Single and paired replacements in a nanobody modelled against a putative pterin-4-alpha-carbinolamine dehydratase

Target, a putative pterin-4-alpha-carbinolamine dehydratase from unclassified Cyanobacteriota (possibly one domain of it): MADPSTPTAPMTPMTPMSREAVASALEALPDWQLDTSQGADALTRTTTFATFLTAIAFVNALAHAAERQDHHPDIAIRYHRVTLRYWTHRAKGVTALDFKGAQEAEGLIDAFQKRGLQPPE

Starting binder, a 123-residue nanobody (VHH): QVQLQESGGGLVQAGDSLRLSCAASGRTSNIFMMGWFRQAPGKEREFVAASGLLTFYADSVKGRFTISRNNAKNTVYLQMNSLKPEDTAVYYCVAVELTYDSSGRLVLGGVYWGQGTQVTVSS

Folding the sequences together gives this model.
């Protein structure tokens, strides 16, 4: 099985998953949704962190992971609310890379929501 | 343990510049992000700027303040230009430790705060 941290075929076009396949795979990620509203399908999740500092620390950690994977979500930050969108430009839709990204983001969200960052009293 | 020491605060007039520094000491190898918050009297501590892999600024300071880091010295700087009376506050340095969990994910470690440095901008 290919190493998931090494792209197997970065020059090979990727075929997007069907919406039925995405819906099936999303059963394992109940806080994520298929967004069909913006031209290309994407996996999306919006979450809120306890503080703005926690949200930006999360985004920095996620960006670090995205750089290692060479696969980057769209990230929107509004105070301590973060919206993530994963899609694959070459496929013009959702691929296994987007699910791998969402699964990693899911773990980071859980870790950062369990430990808030608080300034001293 | 990480200790943070701010410096560079003072009394200046509107339109002046100041440069704040914050040096981190102790076990600093996992400090991934450093930044600045500020607190005016009677107000909540508010975000000013943070520098890690990505850099963020509060809207109220964009274009006037610049955050930078010297990783070799574990020091973060805040260059504050075109200061306004509303910038008057105690400025706090923050450092955020990220560490790897058993899955190799980069996750939250510790958070460390300085004692603050006063910036006062008179009209």
């Amino acid at each position: 099985m290919a190493d998931p941290s090494t792209p197997t075929a970065p020059m090979t076009p990727m075929t997007p998953m069907s919406r039925e396949a995405v819906a099936s795979a999303l059963e394992a990620l109940p806080d994520w949704q298929l967004d069909t509203s913006q031209g290309a399908d994407a996996l999306t999740r919006t979450t809120t962190f306890a503080t703005f500092l926690t949200a930006i620390a999360f985004v920095n950690a996620l960006a670090h992971a995205a750089e290692r994977q060479d696969h980057h979500p769209d990230i929107a930050i509004r105070y301590h609310r973060v919206t993530l969108r994963y899609w694959t430009h070459r496929a013009k839709g959702v691929t296994a890379l987007d699910f791998k990204g969402a699964q990693e983001a899911e773990g980071l969200i859980d870790a950062f929501q369990k430990r808030g960052l608080q300034p001293p009293e | 343990q990480v200790q943070l020491q701010e410096s560079g605060g003072g009394l200046v007039q509107a339109g002046d510049s100041l440069r704040l520094s914050c040096a981190a000491s102790g076990r600093t190898s996992n400090i991934f992000m450093m930044g600045w918050f500020r607190q005016a009297p009677g107000k909540e501590r508010e975000f000013v700027a943070a520098s890690g892999l990505l850099t963020f600024y509060a809207d109220s300071v964009k274009g006037r303040f610049t955050i930078s880091r010297n990783n070799a010295k574990n020091t973060v700087y805040l260059q504050m230009n075109s200061l306004k009376p509303e910038d008057t506050a105690v400025y706090y340095c923050v450092a955020v430790e990220l560490t790897y969990d058993s899955s190799g994910r980069l996750v939250l470690g510790g958070v460390y705060w300085g004692q603050g440095t006063q910036v006062t901008v008179s009209s």

The site comprised a helical face of the target running from F52 to E67, the strand residue I77, a second helical patch (L108, A111, F112, R115) and the loop from G116 to P120. In the starting design, the binder's CDR1 and CDR2 lay against the first face, CDR3 reached across to the second patch and the loop, and framework residues covered target F52 and L53 and the loop's end.

All structures and binding outcomes described here came from computational prediction, and none was measured. Residues are numbered sequentially along each chain, not by an antibody scheme. Every replacement was made in the binder, and each step was compared with the parent sequence, meaning the best design up to that point.

Step 1. F32L in CDR1 and L108Q in CDR3 together improved predicted binding. F32 had rested on target H64, whereas the smaller L32 lay against A57, N60 and A61. Binder L108 had packed against target F112, R115 and L117, but the polar Q108 only grazed Q118. The pose shifted: binder L106 moved from target H64 to A111, binder R45 left target P119, and binder L98 left target A61. This step alone could not apportion the gain between the two replacements. Both were carried forward.

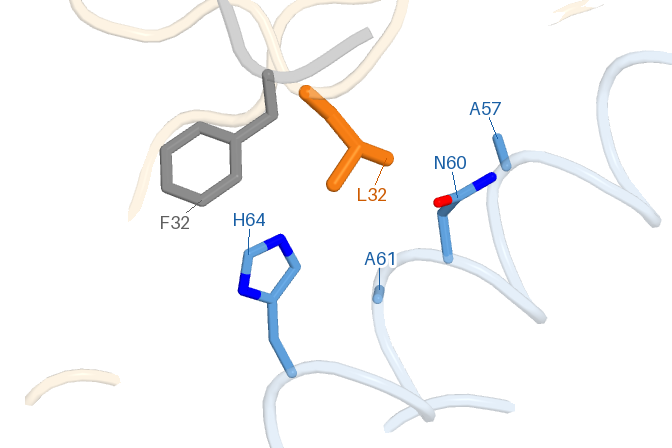
F32L beside target A57, N60, A61 and H64, with the old side chain in gray, the new one in orange and target residues in blue. Here and below, any dashes link polar atoms that lie close in one sampled model; the text follows the consensus of the predictions, so the two can differ.

Step 2. The reversion Q108L scored far below the parent sequence. Where glutamine had hardly touched the target, leucine packed against F112 and L117 and made a backbone hydrogen bond to R115. The pose moved again, with binder L98 regaining target A61, binder W113 meeting P120 and binder L106 losing A111. Glutamine therefore mattered in the L32 background, perhaps because hydrophobic packing here drew CDR3 into a less favorable arrangement. Q108 was retained.

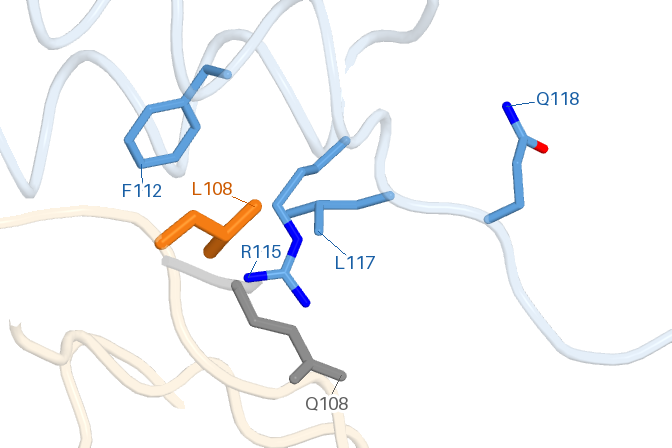
Q108L with target F112, R115, L117 and Q118.

Step 3. With G109L in CDR3, predicted binding was essentially unchanged. Glycine had formed a backbone-to-backbone hydrogen bond with target Q118, while leucine instead packed against F112, R115 and L117. The new nonpolar contact may have roughly offset the lost bond. The parent sequence kept its glycine.

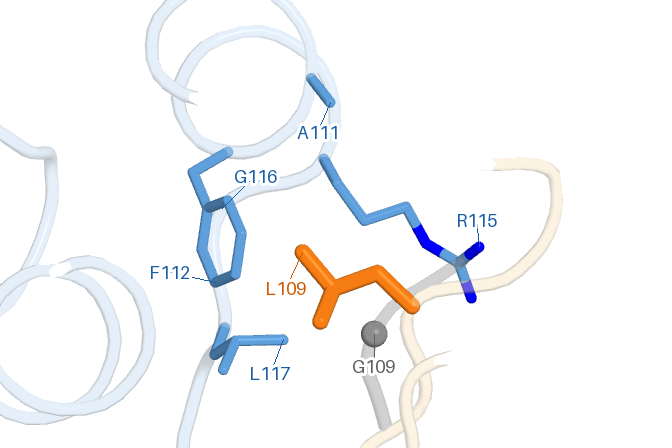
G109L with target A111, F112, R115, G116 and L117.

Step 4. Pairing F56Q in CDR2 with L106Y in CDR3 sharply reduced predicted binding, and the variant could not be placed reliably on the target. F56 had covered a hydrophobic patch of target I56, V59 and I77, which a polar amide would be expected to suit poorly. L106 had packed against target A111 and F112, with a backbone hydrogen bond to R115, and tyrosine may have been too bulky there. Either replacement could have been responsible, and neither was kept.

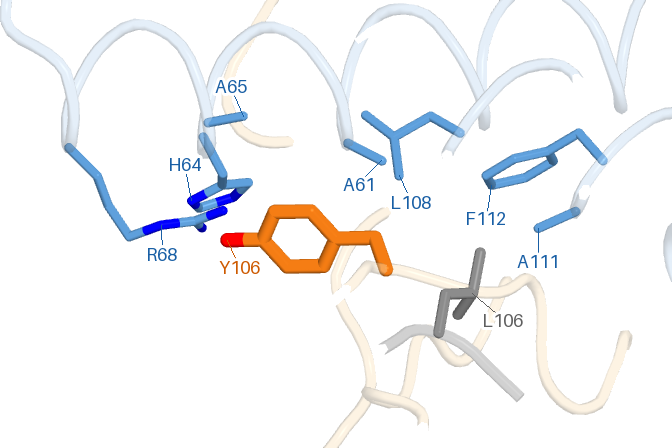
L106Y, overlaid on the parent pose, with target A61, H64, A65, R68, L108, A111 and F112.

Step 5. G52H in CDR2 scored far below the parent sequence and was discarded. Glycine had made only glancing contact with target N60, and no dependable pose emerged for histidine. The ring may have lacked room beside the helix, or the loop may have needed a backbone conformation that glycine adopts more easily.

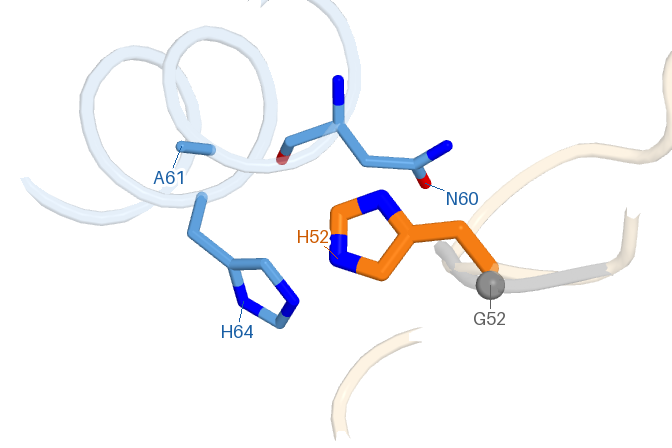
G52H, overlaid on the parent pose, with target N60, A61 and H64.

Step 6. M33L in CDR1 combined with L54N in CDR2 lowered predicted binding greatly, leaving the binding mode uncertain. The flexible M33 had stretched across target L53, I56, A57 and N60, a surface that branched leucine might follow less well. L54 had packed against target A63 while its backbone hydrogen-bonded to N60, and asparagine offered less nonpolar surface for that packing. The two effects were not separated, and the parent sequence stood.

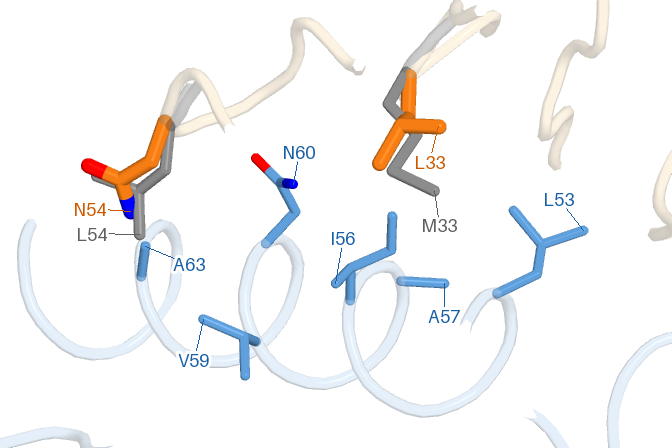
M33L and L54N, overlaid on the parent pose, with target L53, I56, A57, V59, N60 and A63.

Step 7. The CDR2 pair A50Y and F56M also fell far below the parent sequence, with no credible pose. A50 had just reached target I56, so tyrosine may have crowded that spot. Methionine preserved hydrophobicity at position 56 but removed the flat ring that had lain on target I56, V59 and I77. The loss could not be assigned to either one, and both were dropped.

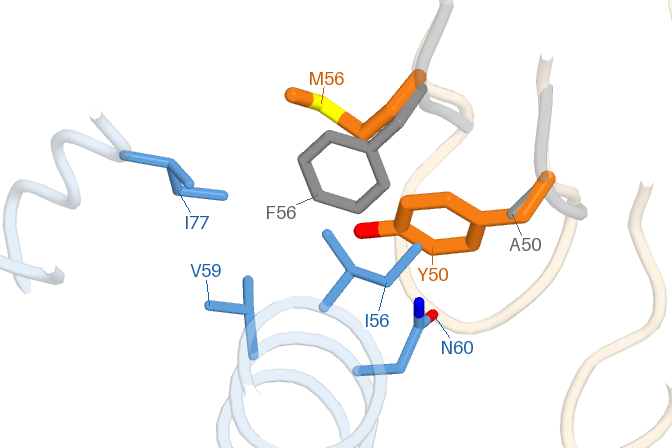
F56M and A50Y, overlaid on the parent pose, with target I56, V59, N60 and I77.

Step 8. L54I in CDR2 scored above the parent sequence. Like leucine, isoleucine packed against target A63 and made a backbone hydrogen bond to N60, so the contacts did not explain the gain. A side chain of the same size, branched nearer the backbone, may have fitted the helix better or steadied the loop. I54 joined L32 and Q108 in the new parent sequence.

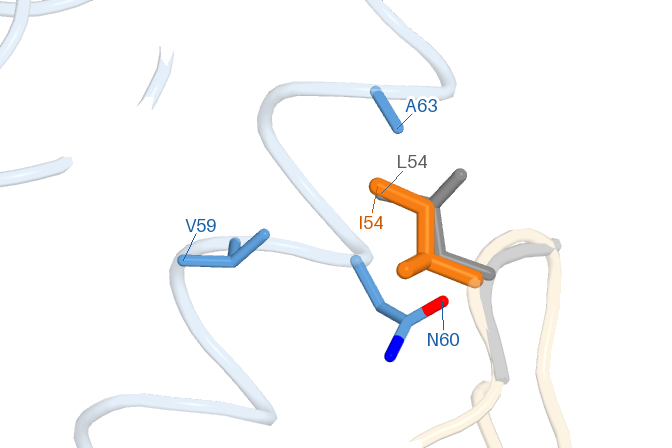
L54I with target V59, N60 and A63.

Step 9. Predicted binding was much reduced by Q108M. In this parent sequence, Q108 only brushed target A111, R115 and G116. Methionine packed against T54 and F112 and made a backbone hydrogen bond to R115. As the pose shifted, binder L32 left target A57 and N60 and met H64, and binder V96 lost L117. As in step 2, closer packing at position 108 seemed to come at the expense of the overall fit. Glutamine stayed.

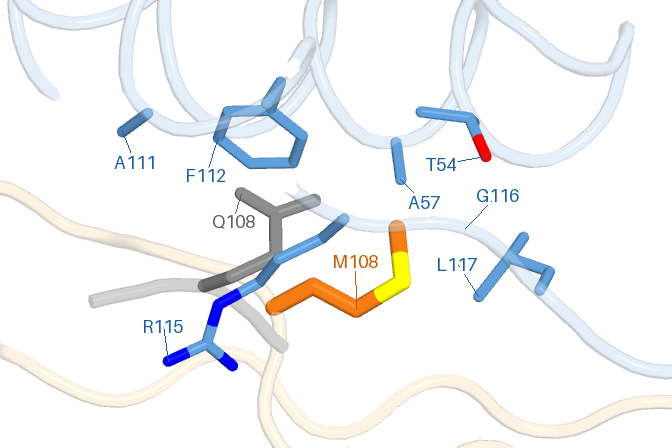
Q108M with target T54, A57, A111, F112, R115, G116 and L117.

Step 10. M33L together with I54G scored far lower than the parent sequence and gave no trustworthy pose. M33 had lain on target I56 and A57, and I54 on A63, with its backbone bonded to N60. Glycine removed the side chain that met A63 and probably loosened CDR2. Because M33L again came with a change at position 54, its own effect remained unknown. Neither was adopted.

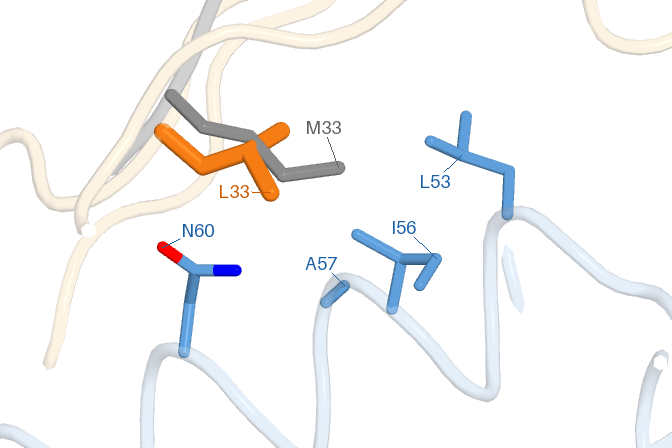
M33L with target L53, I56, A57 and N60.

Step 11. M33R with V111L in CDR3 produced a large fall in predicted binding, and the complex was not modelled with confidence. Arginine would have brought a charge to the nonpolar target residues I56 and A57. V111 had packed against target L53 and L117 and shared a backbone hydrogen bond with Q118, which the longer leucine might have disturbed. Both explanations were plausible, and the pair was rejected.

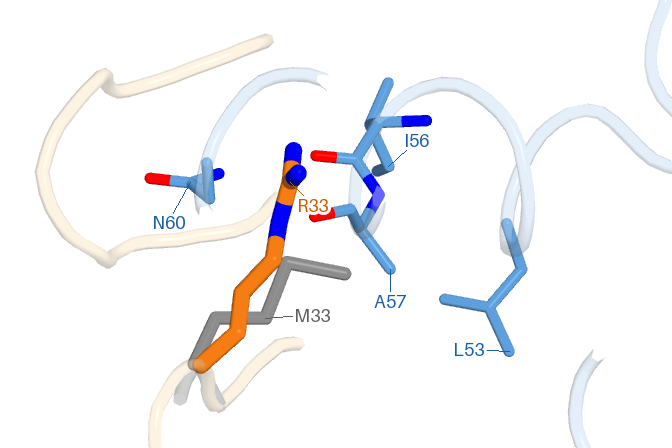
M33R, overlaid on the parent pose, with target L53, I56, A57 and N60.

Step 12. L53G in CDR2 left the design far below the parent sequence, without a well-defined pose. Binder L53 had packed against target A63 and H64 and made a backbone hydrogen bond to N60. Losing the side chain presumably removed that packing and made the bonded backbone more mobile. Leucine was kept.

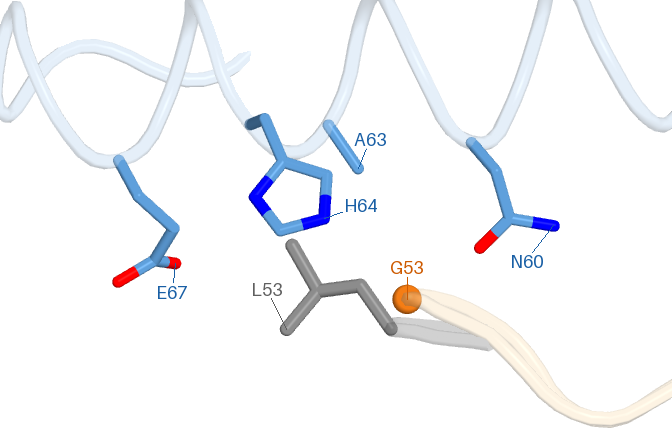
L53G, overlaid on the parent pose, with target N60, A63, H64 and E67.

Step 13. The adjacent replacements Q108L and G109A strongly reduced predicted binding. Leucine exchanged glutamine's light contacts for packing against target F112, R115 and L117 and a backbone hydrogen bond to R115. A109 lost glycine's backbone bond with Q118 and made no stable contact. In the shifted pose, binder L32 abandoned target A57, N60 and A61 for H64, while binder R45 and L98 regained P119 and A61, respectively. This resembled the starting arrangement and agreed with step 2, although G109A may have contributed. Neither was carried forward.

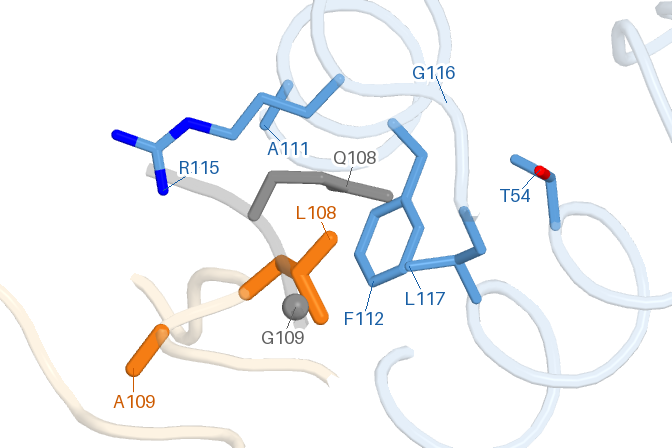
Q108L and G109A with target T54, A111, F112, R115, G116 and L117.

Step 14. I54V with Y112F in CDR3 scored well below the parent sequence, a large loss. V54 retained neither the packing on target A63 nor the backbone bond to N60. Binder Y112 had lain against target P120, but phenylalanine held no consistent contact, and binder L32 also lost target A61. Removing just a methyl group and a hydroxyl thus appeared to loosen both ends of the interface, though their shares were unresolved. The parent sequence was unaltered.

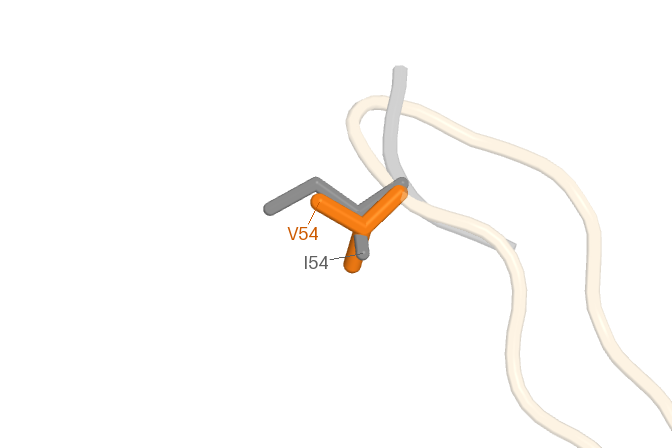
I54V, with the old binder overlaid on the new pose and no target residue near enough to be drawn.

Step 15. When I54V was paired with V107I in CDR3, predicted binding dropped steeply and no reliable pose was obtained. V107 had only skimmed target A111 and R115. The recurrence of I54V suggested that valine was too short to preserve isoleucine's contact with target A63, but it was never tested alone. Both replacements were set aside.

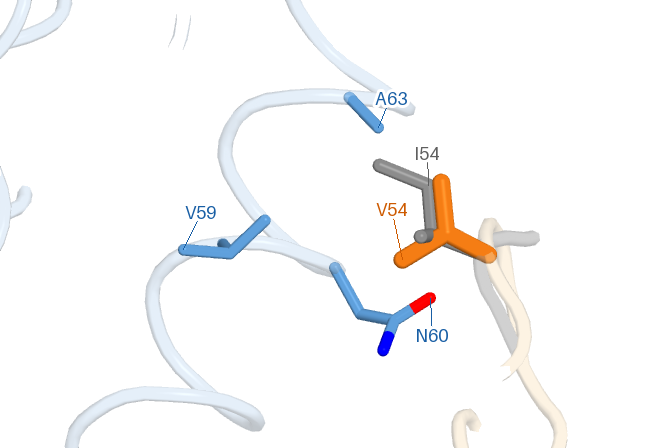
I54V, overlaid on the parent pose, with target V59, N60 and A63.

Step 16. M33W scored far below the parent sequence, and its position on the target was indeterminate. A rigid indole probably could not fit where methionine had lain against target I56 and A57. This single replacement showed that position 33 was sensitive in its own right and that hydrophobicity alone did not suffice. Methionine remained.

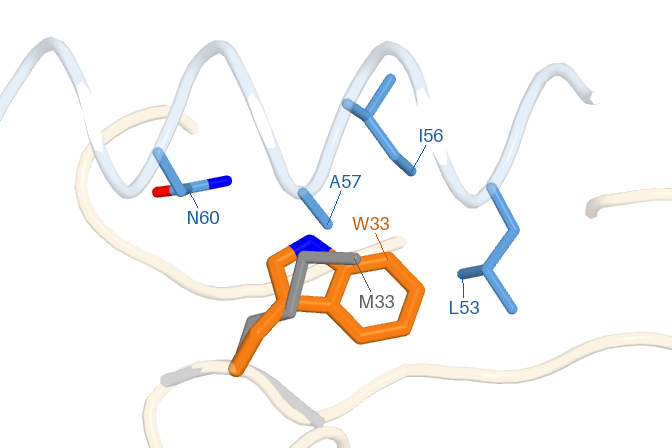
M33W, overlaid on the parent pose, with target L53, I56, A57 and N60.

Step 17. Q108W reduced predicted binding, though less severely than leucine or methionine had. Tryptophan made no persistent contact, whereas glutamine had lightly touched target A111, R115 and G116, so the contacts explained little. All three hydrophobic alternatives had scored below glutamine, suggesting that the position suited a polar residue. Q108 was kept.

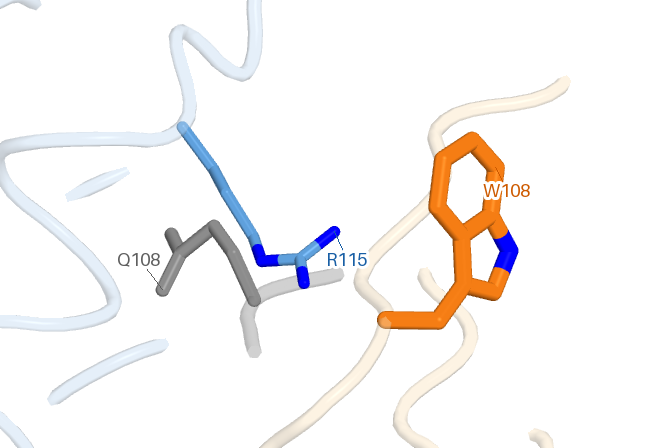
Q108W, with the old binder overlaid on the new pose, beside target R115.

The best design was that of step 8, carrying F32L, L54I and L108Q. It scored far above the starting design, and its predicted interface was of moderate confidence.

Final sequence: QVQLQESGGGLVQAGDSLRLSCAASGRTSNILMMGWFRQAPGKEREFVAASGLITFYADSVKGRFTISRNNAKNTVYLQMNSLKPEDTAVYYCVAVELTYDSSGRLVQGGVYWGQGTQVTVSS

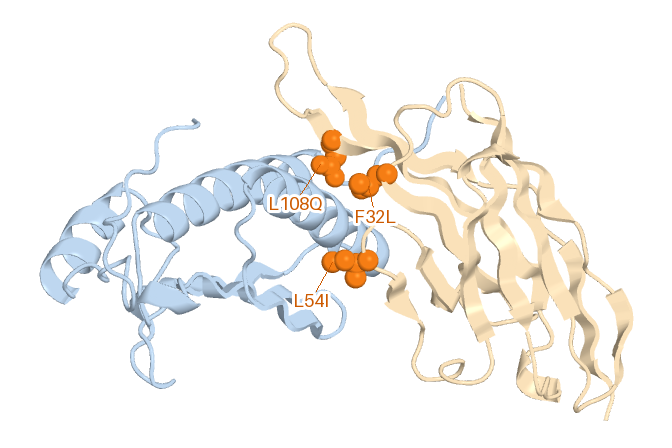
The whole final complex, with the target in pale blue, the binder in pale orange and side chains that differ from the start as orange spheres.

Overall, the predictions favored closely sized nonpolar side chains along the target's I56 to H64 face. Binder L32 lay on A57, N60 and A61, and the flexible M33 on I56 and A57. Binder L53 and I54 covered A63 and made backbone hydrogen bonds to N60, while the aromatic F56 covered I56, V59 and I77. Framework F37 and F47, which were never varied, met target L53 and F52. At the target's loop, binder V96 and V111 packed against L117, the backbones of G109 and V111 bonded to Q118, and Y112 rested on P120. Binder R105 sat near the like-charged target R115, an untested possible liability.

The predictions also favored a polar, lightly engaged glutamine at binder position 108, and tolerated leucine at 109 without gain. They argued against hydrophobic residues at 108, added bulk at 33 or 52, and removal of the side chain at 53. Less certainly, because these changes came only in pairs, they also argued against shortening residue 54 or replacing the ring at 56.